A minibinder against phytanoyl-CoA dioxygenase

The starting design was a 69-residue minibinder that laid a helix across one of its target's sheets and paired a strand with the sheet's edge. The target was phytanoyl-CoA dioxygenase from a Poribacteria bacterium. Every structure and every effect on binding described here came from computation, not experiment.

Target sequence: MGPNVQLHHTKLFYKGTGKGIGFPMHQDAAWMRHEQNSQLAAIIHLTDATEEMGCLKIYPKSHQLGHFPLFNQRGRYLYPDLYPIDRATAVPVRRGQVLFFHYLTIHGSDINYSKQIRKTVLIQVNDPTDKSINGQHDRGHSQGLMLAGSSAF

Starting design: MSETMKELKKNIDILSRAFVRYFEKLDEFIDDDEDVVYELKLEIHGGGLSLAIKREDDDEEVVITLPLN

In silico complex, binder last:
Amino acid sequence: MGPNVQLHHTKLFYKGTGKGIGFPMHQDAAWMRHEQNSQLAAIIHLTDATEEMGCLKIYPKSHQLGHFPLFNQRGRYLYPDLYPIDRATAVPVRRGQVLFFHYLTIHGSDINYSKQIRKTVLIQVNDPTDKSINGQHDRGHSQGLMLAGSSAF
Amino acid sequence: MSETMKELKKNIDILSRAFVRYFEKLDEFIDDDEDVVYELKLEIHGGGLSLAIKREDDDEEVVITLPLN
């Protein structure tokens, strides 16, 4: 990726207590496949994210394994036993820290069992020359803000 | 780490500091304390960050401005 990096899309997540938005293990690429696989996620933490709060869980270096078949096309998740969440590495972080991962990284999160709402901003970025193949988030989501290279702020 | 990745990290850190510094203002415009996903649109003008915030299931959009520095 480079020399130019653009903002692809951005979301704000509030993960409530007791019922949180648990995500089965997946690759973000299942929603936004691109030809060069340049896409990265950056998660800005507005609160702490502890394991009890349902912090991110990843399989380190799993982005090197490529695309995986989907278990449920409506949910776009991996088969439940292939990469179980209880074997994934928890990545607790503190407020203000940013977690980066590749859009092929196998990741998920558990329910927030704490009494604190977990709040994060997800920023996905890519090379502006990396063409979309098949993606729900591609149409109208590229915001055009440059984060590296020419015209970066 | 490449020069591109260094620049990307620097600019994401600027955004992170703005979000964290002004967290209370962001929270004030968001009246949910449950599981919610919002779409954000970011624009940078003259040292300020403009955020358009909307729930994924709603057409109504709220715009706020945060200083970057």
């Amino acid at each position: 990726m480079g020399p130019n990096v653009q903002l692809h899309h951005t979301k704000l997540f509030y993960k409530g207590t007791g019922k949180g938005i648990g995500f089965p293990m997946h690759q973000d690429a299942a929603w936004m496949r691109h030809e060069q696989n340049s896409q990265l996620a950056a998660i800005i933490h507005l609160t702490d994210a502890t394991e009890e709060m349902g912090c991110l869980k990843i399989y380190p270096k799993s982005h090197q394994l490529g695309h995986f078949p989907l278990f449920n096309q409506r949910g776009r998740y991996l088969y439940p036993d292939l990469y179980p969440i209880d074997r994934a590495t928890a990545v607790p972080v503190r407020r203000g820290q940013v977690l980066f991962f590749h859009y092929l990284t196998i990741h998920g999160s558990d329910i927030n069992y704490s009494k604190q709402i977990r709040k994060t901003v997800l920023i996905q970025v890519n090379d502006p020359t990396d063409k979309s193949i098949n993606g729900q988030h591609d149409r109208g989501h590229s915001q055009g803000l440059m984060l590296a290279g020419s015209s970066a702020f | 780490m490449s020069e591109t990745m260094k620049e990307l990290k620097k600019n994401i850190d600027i955004l992170s500091r703005a979000f964290v510094r002004y967290f209370e203002k962001l929270d004030e415009f968001i009246d949910d304390d449950e599981d919610v996903v919002y779409e954000l649109k970011l624009e940078i003008h003259g040292g300020g960050l403009s955020l358009a915030i909307k729930r994924e299931d709603d057409d109504e959009e709220v715009v706020i401005t945060l200083p970057l520095n």

Along the binder's helix, Leu8, Ile12, Phe19 and Phe23 covered mostly greasy target side chains, while Asp27 formed a hydrogen bond with the target's Tyr14 and a salt bridge with its Lys119. On the binder's strand, Val36, Tyr38 and Leu40 paired backbone to backbone with the target's Tyr14, Leu12 and Thr10, respectively.

The first mutant put arginine in place of Ser16, alanine in place of Val36 and phenylalanine in place of Tyr38, and was predicted to bind more tightly. Arginine kept serine's hydrogen bond to the backbone of target Gly96 and extended to target Val98. The strand pairing held, and phenylalanine added contact with target Tyr14. Broader coverage may have helped, though no swap was tested alone. This became the current lead.

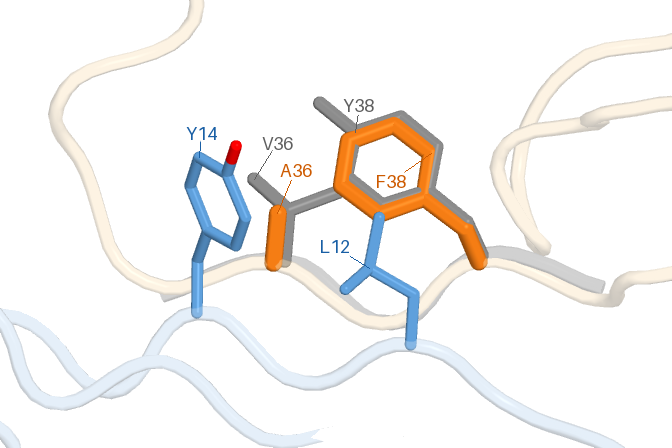
Phenylalanine for Tyr38 and alanine for Val36 near target Leu12 and Tyr14, with old side chains gray, new ones orange and target residues blue. Dashes in these pictures mark polar contacts in a single prediction; the text follows the consensus of the predictions, so the two can differ.

Methionine in place of Ile14, with tyrosine in place of Arg16, was computed to be unfavorable. Methionine still touched target Phe153. Tyrosine lay against the target's Ile44, Leu46 and Gly96 but gave up the hydrogen bond to Gly96, a possible cost.

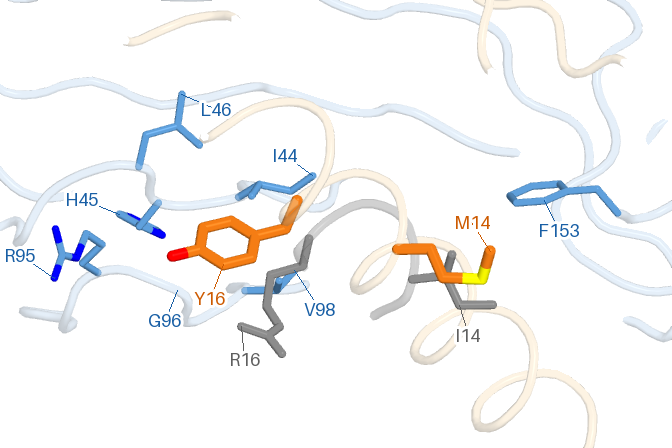
Tyrosine for Arg16 and methionine for Ile14, with target Ile44, Gly96 and Phe153.

Proline in place of Lys9, phenylalanine in place of Asp27 and methionine in place of Glu34 were together predicted to diminish binding sharply. Phenylalanine traded aspartate's hydrogen bond and salt bridge for nonpolar contact, and methionine reached target Lys19. Proline nearly lost touch with target Phe100 and, lacking a backbone NH, may have disturbed the helix.

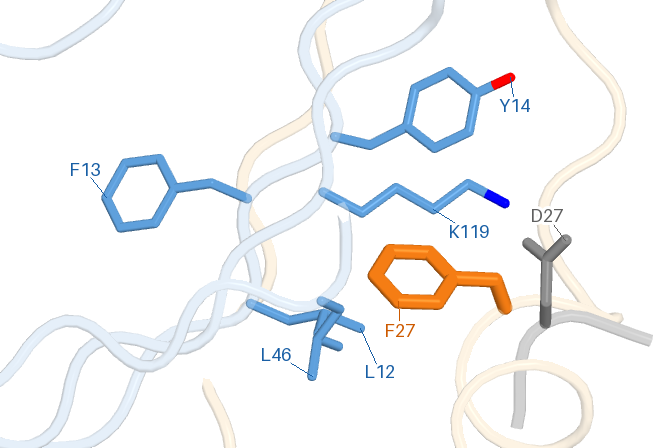
Phenylalanine for Asp27, with target Leu12, Tyr14, Leu46 and Lys119.

With valine in place of Thr4, tryptophan in place of Phe19 and tyrosine in place of Lys41, the next mutant was predicted to bind far more weakly. Valine lost target Gly2, while tryptophan gained the target's Thr10 and Ile123 and tyrosine its His141. But the binder's Asn11, Ile14 and Leu15 all lost target Phe153, suggesting that added bulk had shifted the helix.

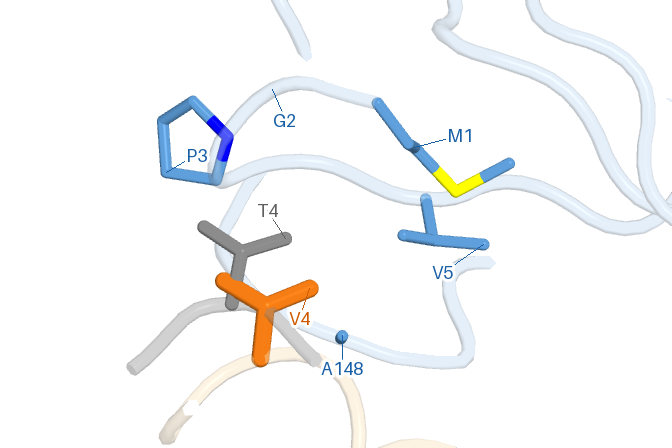
Valine for Thr4, with target Gly2 and Pro3.

Phenylalanine in place of Asp32 and proline in place of Ile44 were predicted to diminish binding. The new ring touched target Tyr14, as aspartate had. Proline kept target Leu145 but lost target Phe153, and its constrained backbone probably suited the strand poorly.

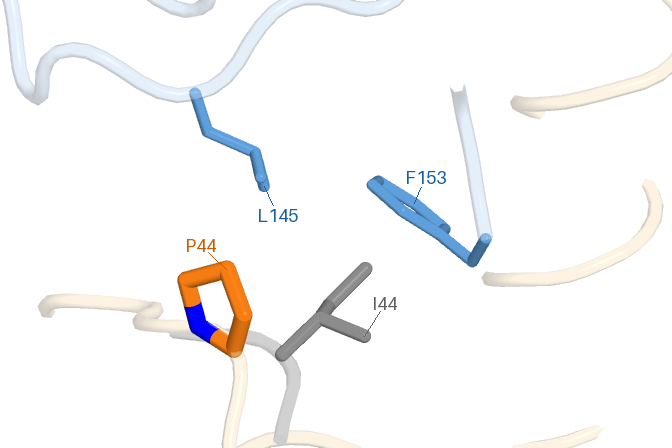
Proline for binder Ile44, with target Leu145 and Phe153.

Serine in place of Arg16, phenylalanine in place of Val20 and valine in place of Leu40 were computed to be strongly unfavorable. Serine lost target Val98 and the bond to target Gly96. Phenylalanine spread over nearby residues, but the backbone bond to target Arg95 disappeared. Valine kept the strand pairing while losing target Leu12.

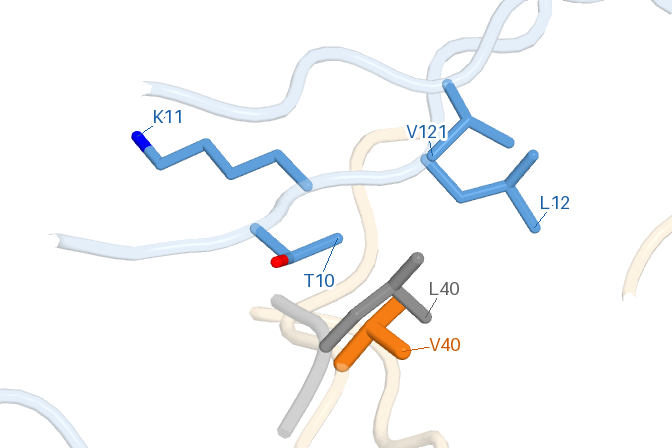
Valine for binder Leu40, with target Thr10, Lys11 and Leu12.

A mutant with methionine in place of Leu15 and glutamine in place of Asp35 was predicted to bind much more weakly. Methionine left target Phe153 for the target's Ile123 and Leu147. Glutamine touched target Lys15 but lost the loop's hydrogen bond to the backbone of target Gly16. Either loss could have mattered.

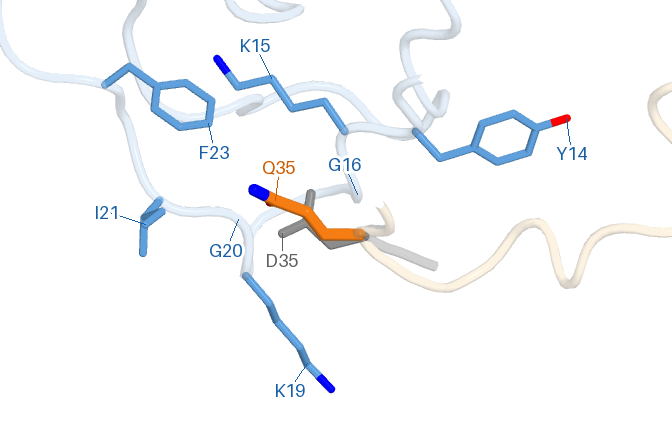
Glutamine for Asp35, with target Lys15 and Gly16.

Phenylalanine in place of Ile14, serine in place of Asp35 and isoleucine in place of Leu40 were predicted to diminish binding greatly. The local changes looked mild: phenylalanine retained target Phe153, serine still bonded to target Gly16, and isoleucine stayed paired while losing target Lys11. Elsewhere, binder Arg16 lost its hydrogen bond, but the contacts did not clearly explain so large a drop.

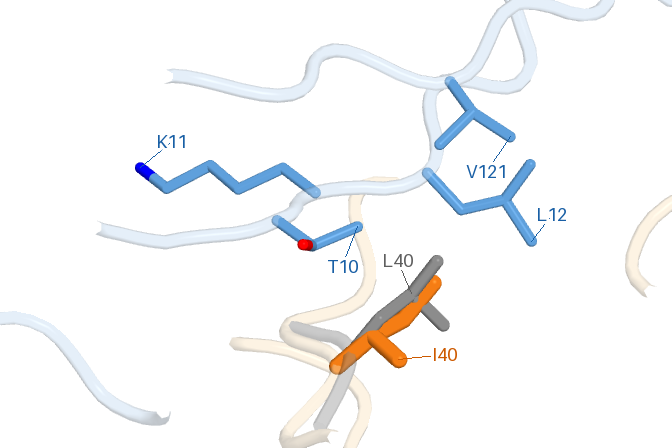
Isoleucine for binder Leu40, with target Thr10, Lys11 and Leu12.

Next came valine in place of Leu15, aspartate in place of Glu34 and alanine in place of Leu42, computed to be highly unfavorable. Aspartate gained a salt bridge with target Lys19, but valine exchanged target Phe153 for Ile123. Alanine lost leucine's hold on the target's Leu7 and Thr10, along with a backbone bond to its Gln143, probably leaving that stretch of strand poorly supported.

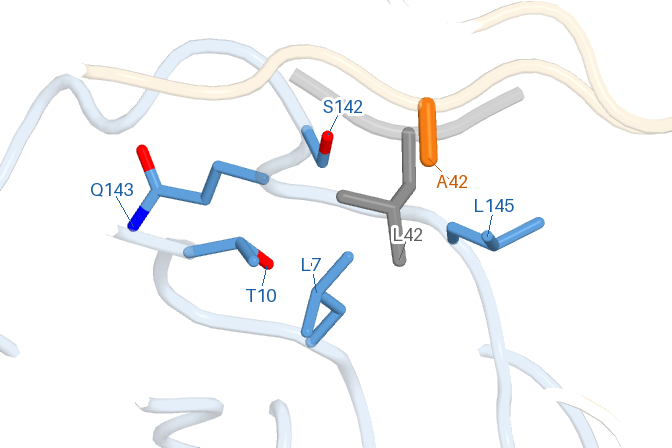
Alanine for Leu42, with target Leu7, Thr10 and Gln143.

Aspartate in place of Glu7, glycine in place of Arg16 and tyrosine in place of Asp27 gave a mutant predicted to bind far more weakly. Aspartate preserved glutamate's contacts. Glycine, a poor helix former, kept almost none of arginine's. Tyrosine, like phenylalanine earlier, lay against the target's Tyr14 and Lys119 without the hydrogen bond or salt bridge.

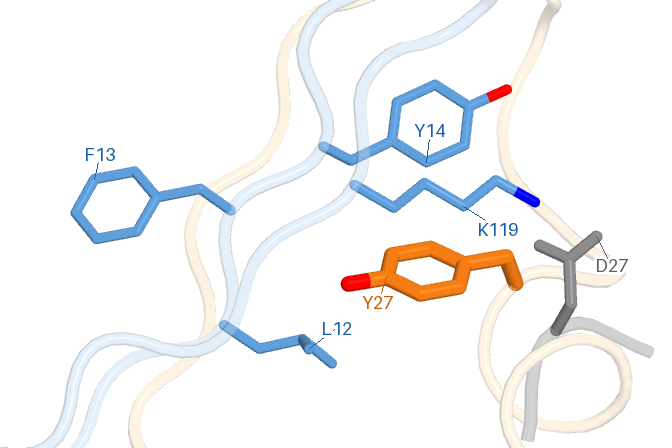
Tyrosine for Asp27, with target Leu12, Tyr14 and Lys119.

Glutamate in place of Asp27, tryptophan in place of Phe38 and tryptophan in place of Leu42 were computed to be very unfavorable. Glutamate preserved aspartate's polar bonds, so suspicion fell on the bulky rings. Binder Trp38 lost target Tyr14. Binder Trp42 gained target Leu145 and a hydrogen bond to target Thr10, but the backbone bond to target Gln143 vanished, and binder Ile44 lost its own contact with Leu145.

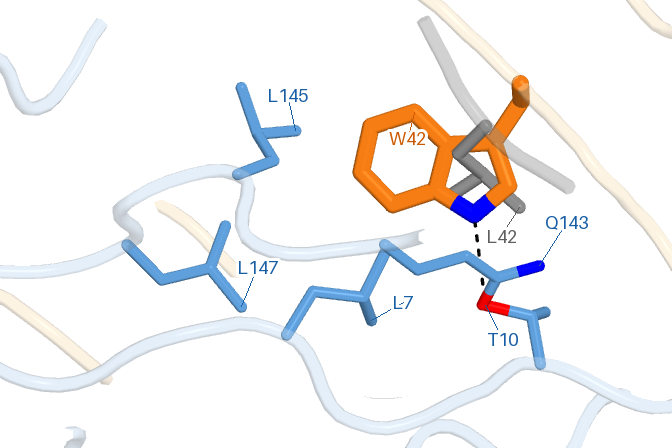
Tryptophan for Leu42, with target Leu7, Thr10 and Leu145.

Aspartate in place of Ile12, paired with valine in place of Ile14, was predicted to diminish binding severely. The complex could not be modelled reliably, so the new contacts were unknown. Binder Ile12 had nestled among the target's Ala42, Phe100 and Ile123, where burying a charge would probably be costly.

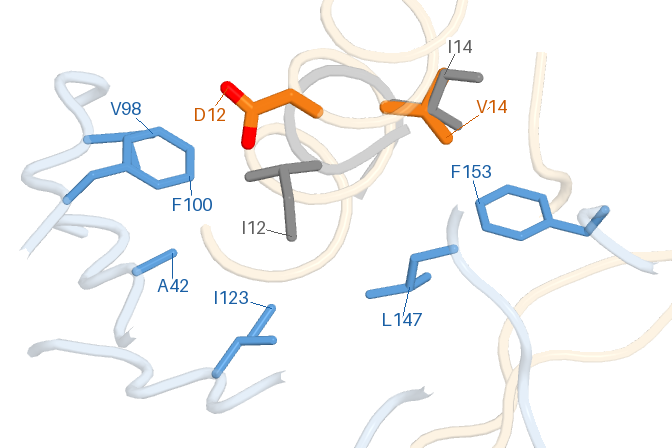
Aspartate for Ile12 and valine for Ile14, overlaid on the earlier pose, with target Ala42, Phe100, Ile123 and Phe153.

A mutant carrying tyrosine in place of Leu15, leucine in place of Glu34 and glutamine in place of Leu40 was predicted to bind much more weakly. Its placement on the target was too uncertain to interpret. Binder Glu34 had been peripheral, so crowding near target Phe153 or a polar group beside target Leu12 seemed likelier causes.

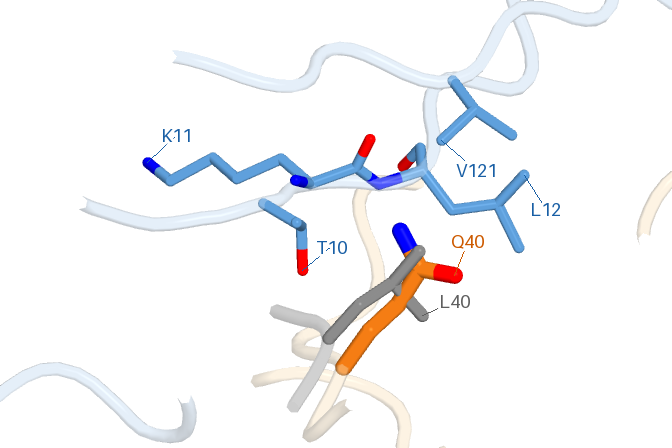
Glutamine for binder Leu40, with target Thr10, Lys11 and Leu12.

Alanine in place of Ile30 and arginine in place of Leu40 were computed to be strongly unfavorable. Alanine still met target Tyr14. Arginine lost the pairing with target Thr10 and only grazed the target's His141 and Ser142, suggesting that a long, charged side chain had displaced the strand.

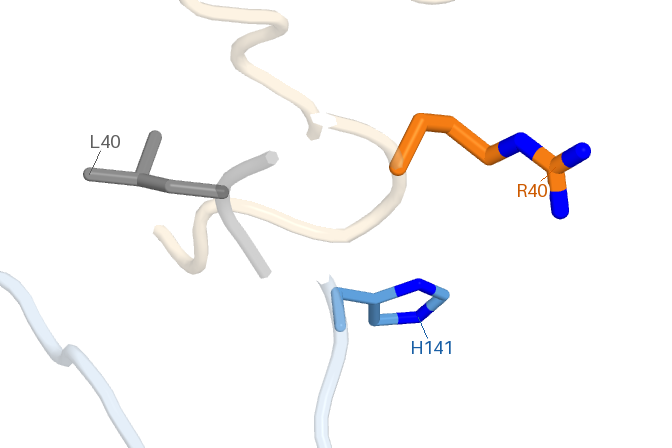
Arginine for binder Leu40, with target His141.

Tyrosine in place of Asp13, together with valine in place of Leu40, was predicted to boost binding. Aspartate had made no lasting contact, whereas tyrosine's ring reached the target's hydrophobic Val98 and Phe100. Valine kept the pairing with target Thr10 but lost the target's Lys11 and Leu12. Since valine had also appeared in an unfavorable mutant, tyrosine was the likelier contributor, though it was never isolated. Both swaps were carried into the current lead.

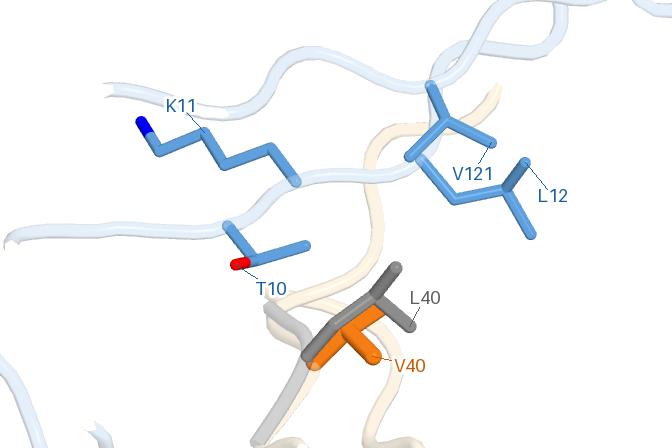
Valine for binder Leu40, with target Thr10, Lys11 and Leu12.

Lysine in place of Arg16, glycine in place of Asp33 and leucine in place of Ile44 were predicted to diminish binding greatly. Lysine reproduced arginine's contacts, and glycine remained peripheral. Leucine lost target Leu145, and binder Tyr13 slipped off target Phe100, modest changes that hardly explained the size of the effect.

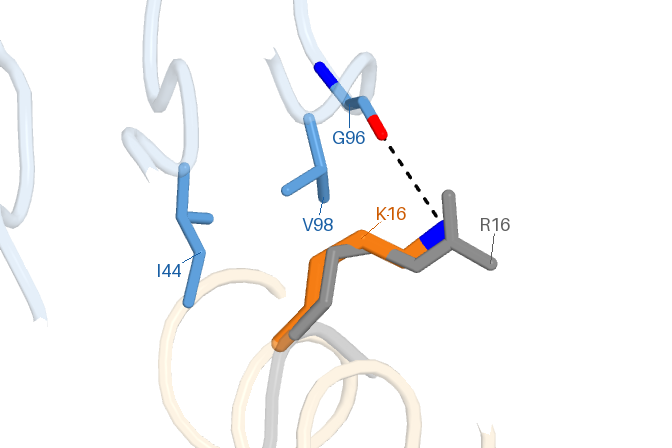
Lysine for Arg16, with target Ile44, Gly96 and Val98.

With lysine in place of Glu39 and asparagine in place of Leu68, predicted binding was far weaker. Lysine gained target His141, and binder position 68 had no stable contact before or after. Binder Tyr13 again lost target Phe100, but the cause remained unclear.

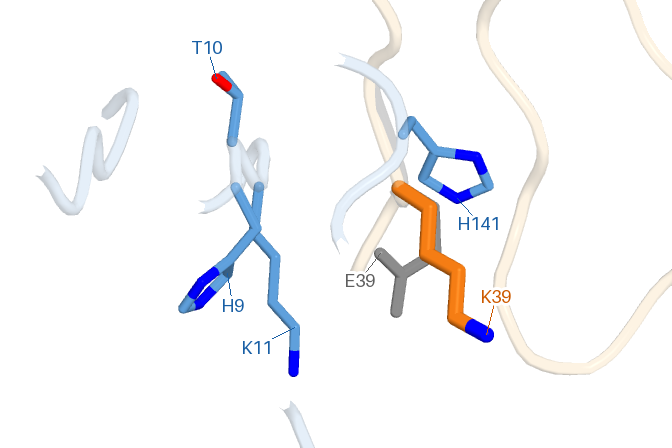
Lysine for Glu39, with target Thr10, Lys11 and His141.

Phenylalanine in place of Glu34, tryptophan in place of Val37 and aspartate in place of Phe38 were computed to be highly unfavorable. Binder position 34 stayed marginal, and tryptophan left target Phe13 for target Phe23. Aspartate lost both the pairing with target Leu12 and the contact with target Tyr14, consistent with a charge being unwelcome on that greasy edge.

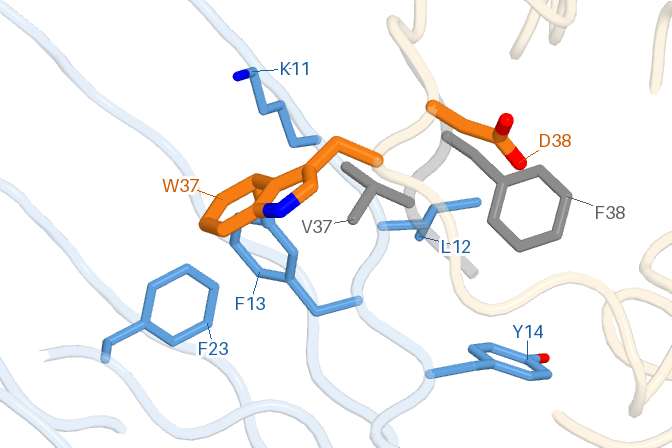
Aspartate for Phe38 and tryptophan for Val37, with target Leu12, Phe13, Tyr14 and Phe23.

Serine in place of Asn11 and leucine in place of Phe38 produced a mutant predicted to bind more weakly. Serine kept the hydrogen bond to the backbone of target Leu147. Leucine stayed paired with target Leu12 but lost target Tyr14, which may have contributed, as may binder Tyr13's loss of target Phe100.

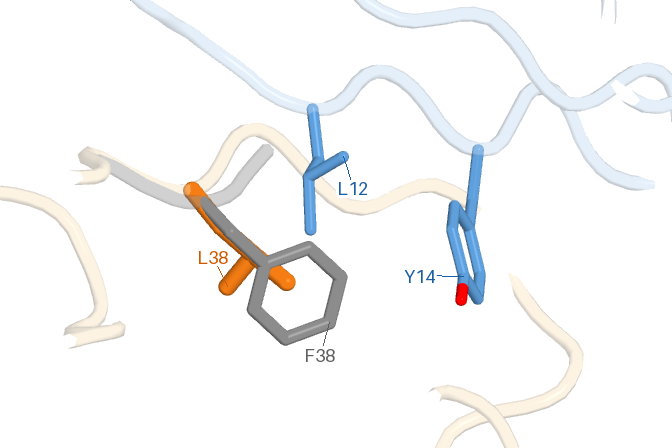
Leucine for Phe38, with target Leu12 and Tyr14.

The best design was therefore the one carrying Tyr13, Arg16, Ala36, Phe38 and Val40. It had a confidently modelled interface and was predicted to bind far more tightly than the start.

Final design: MSETMKELKKNIYILRRAFVRYFEKLDEFIDDDEDAVFEVKLEIHGGGLSLAIKREDDDEEVVITLPLN

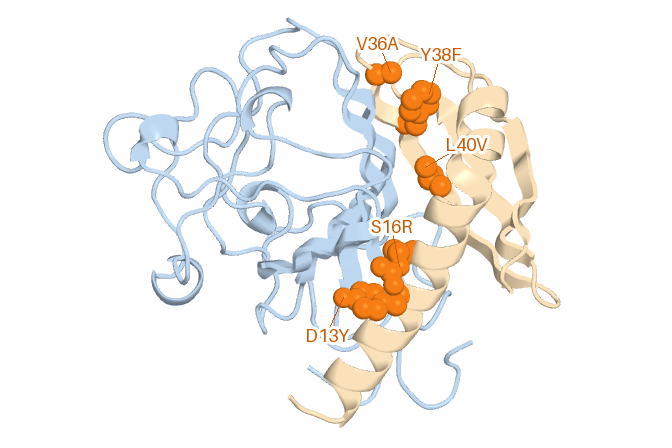
The final complex, with the target pale blue, the binder pale orange and the changed side chains as orange spheres.

Because swaps always came in groups, the lessons for single positions were inferences. On the binder's helix, the predictions favored a nonpolar residue at 12 against target Phe100 and Ile123, tyrosine at 13 over target Val98 and Phe100, and leucine at 15 against target Phe153. They also favored arginine at 16 reaching target Gly96, and aspartate at 27 bonding to target Tyr14 and Lys119.

On the binder's strand, they favored unbroken backbone pairing at 36, 38 and 40. Phenylalanine suited 38, where it alone of the residues tried covered both target Leu12 and Tyr14, with valine or leucine at 40, leucine at 42 and isoleucine at 44. The changes to avoid, by these predictions, were charges at binder positions 12, 38 and 40, proline in the helix or strand, aromatic rings at 27, and tryptophan where a smaller hydrophobic side chain already fitted.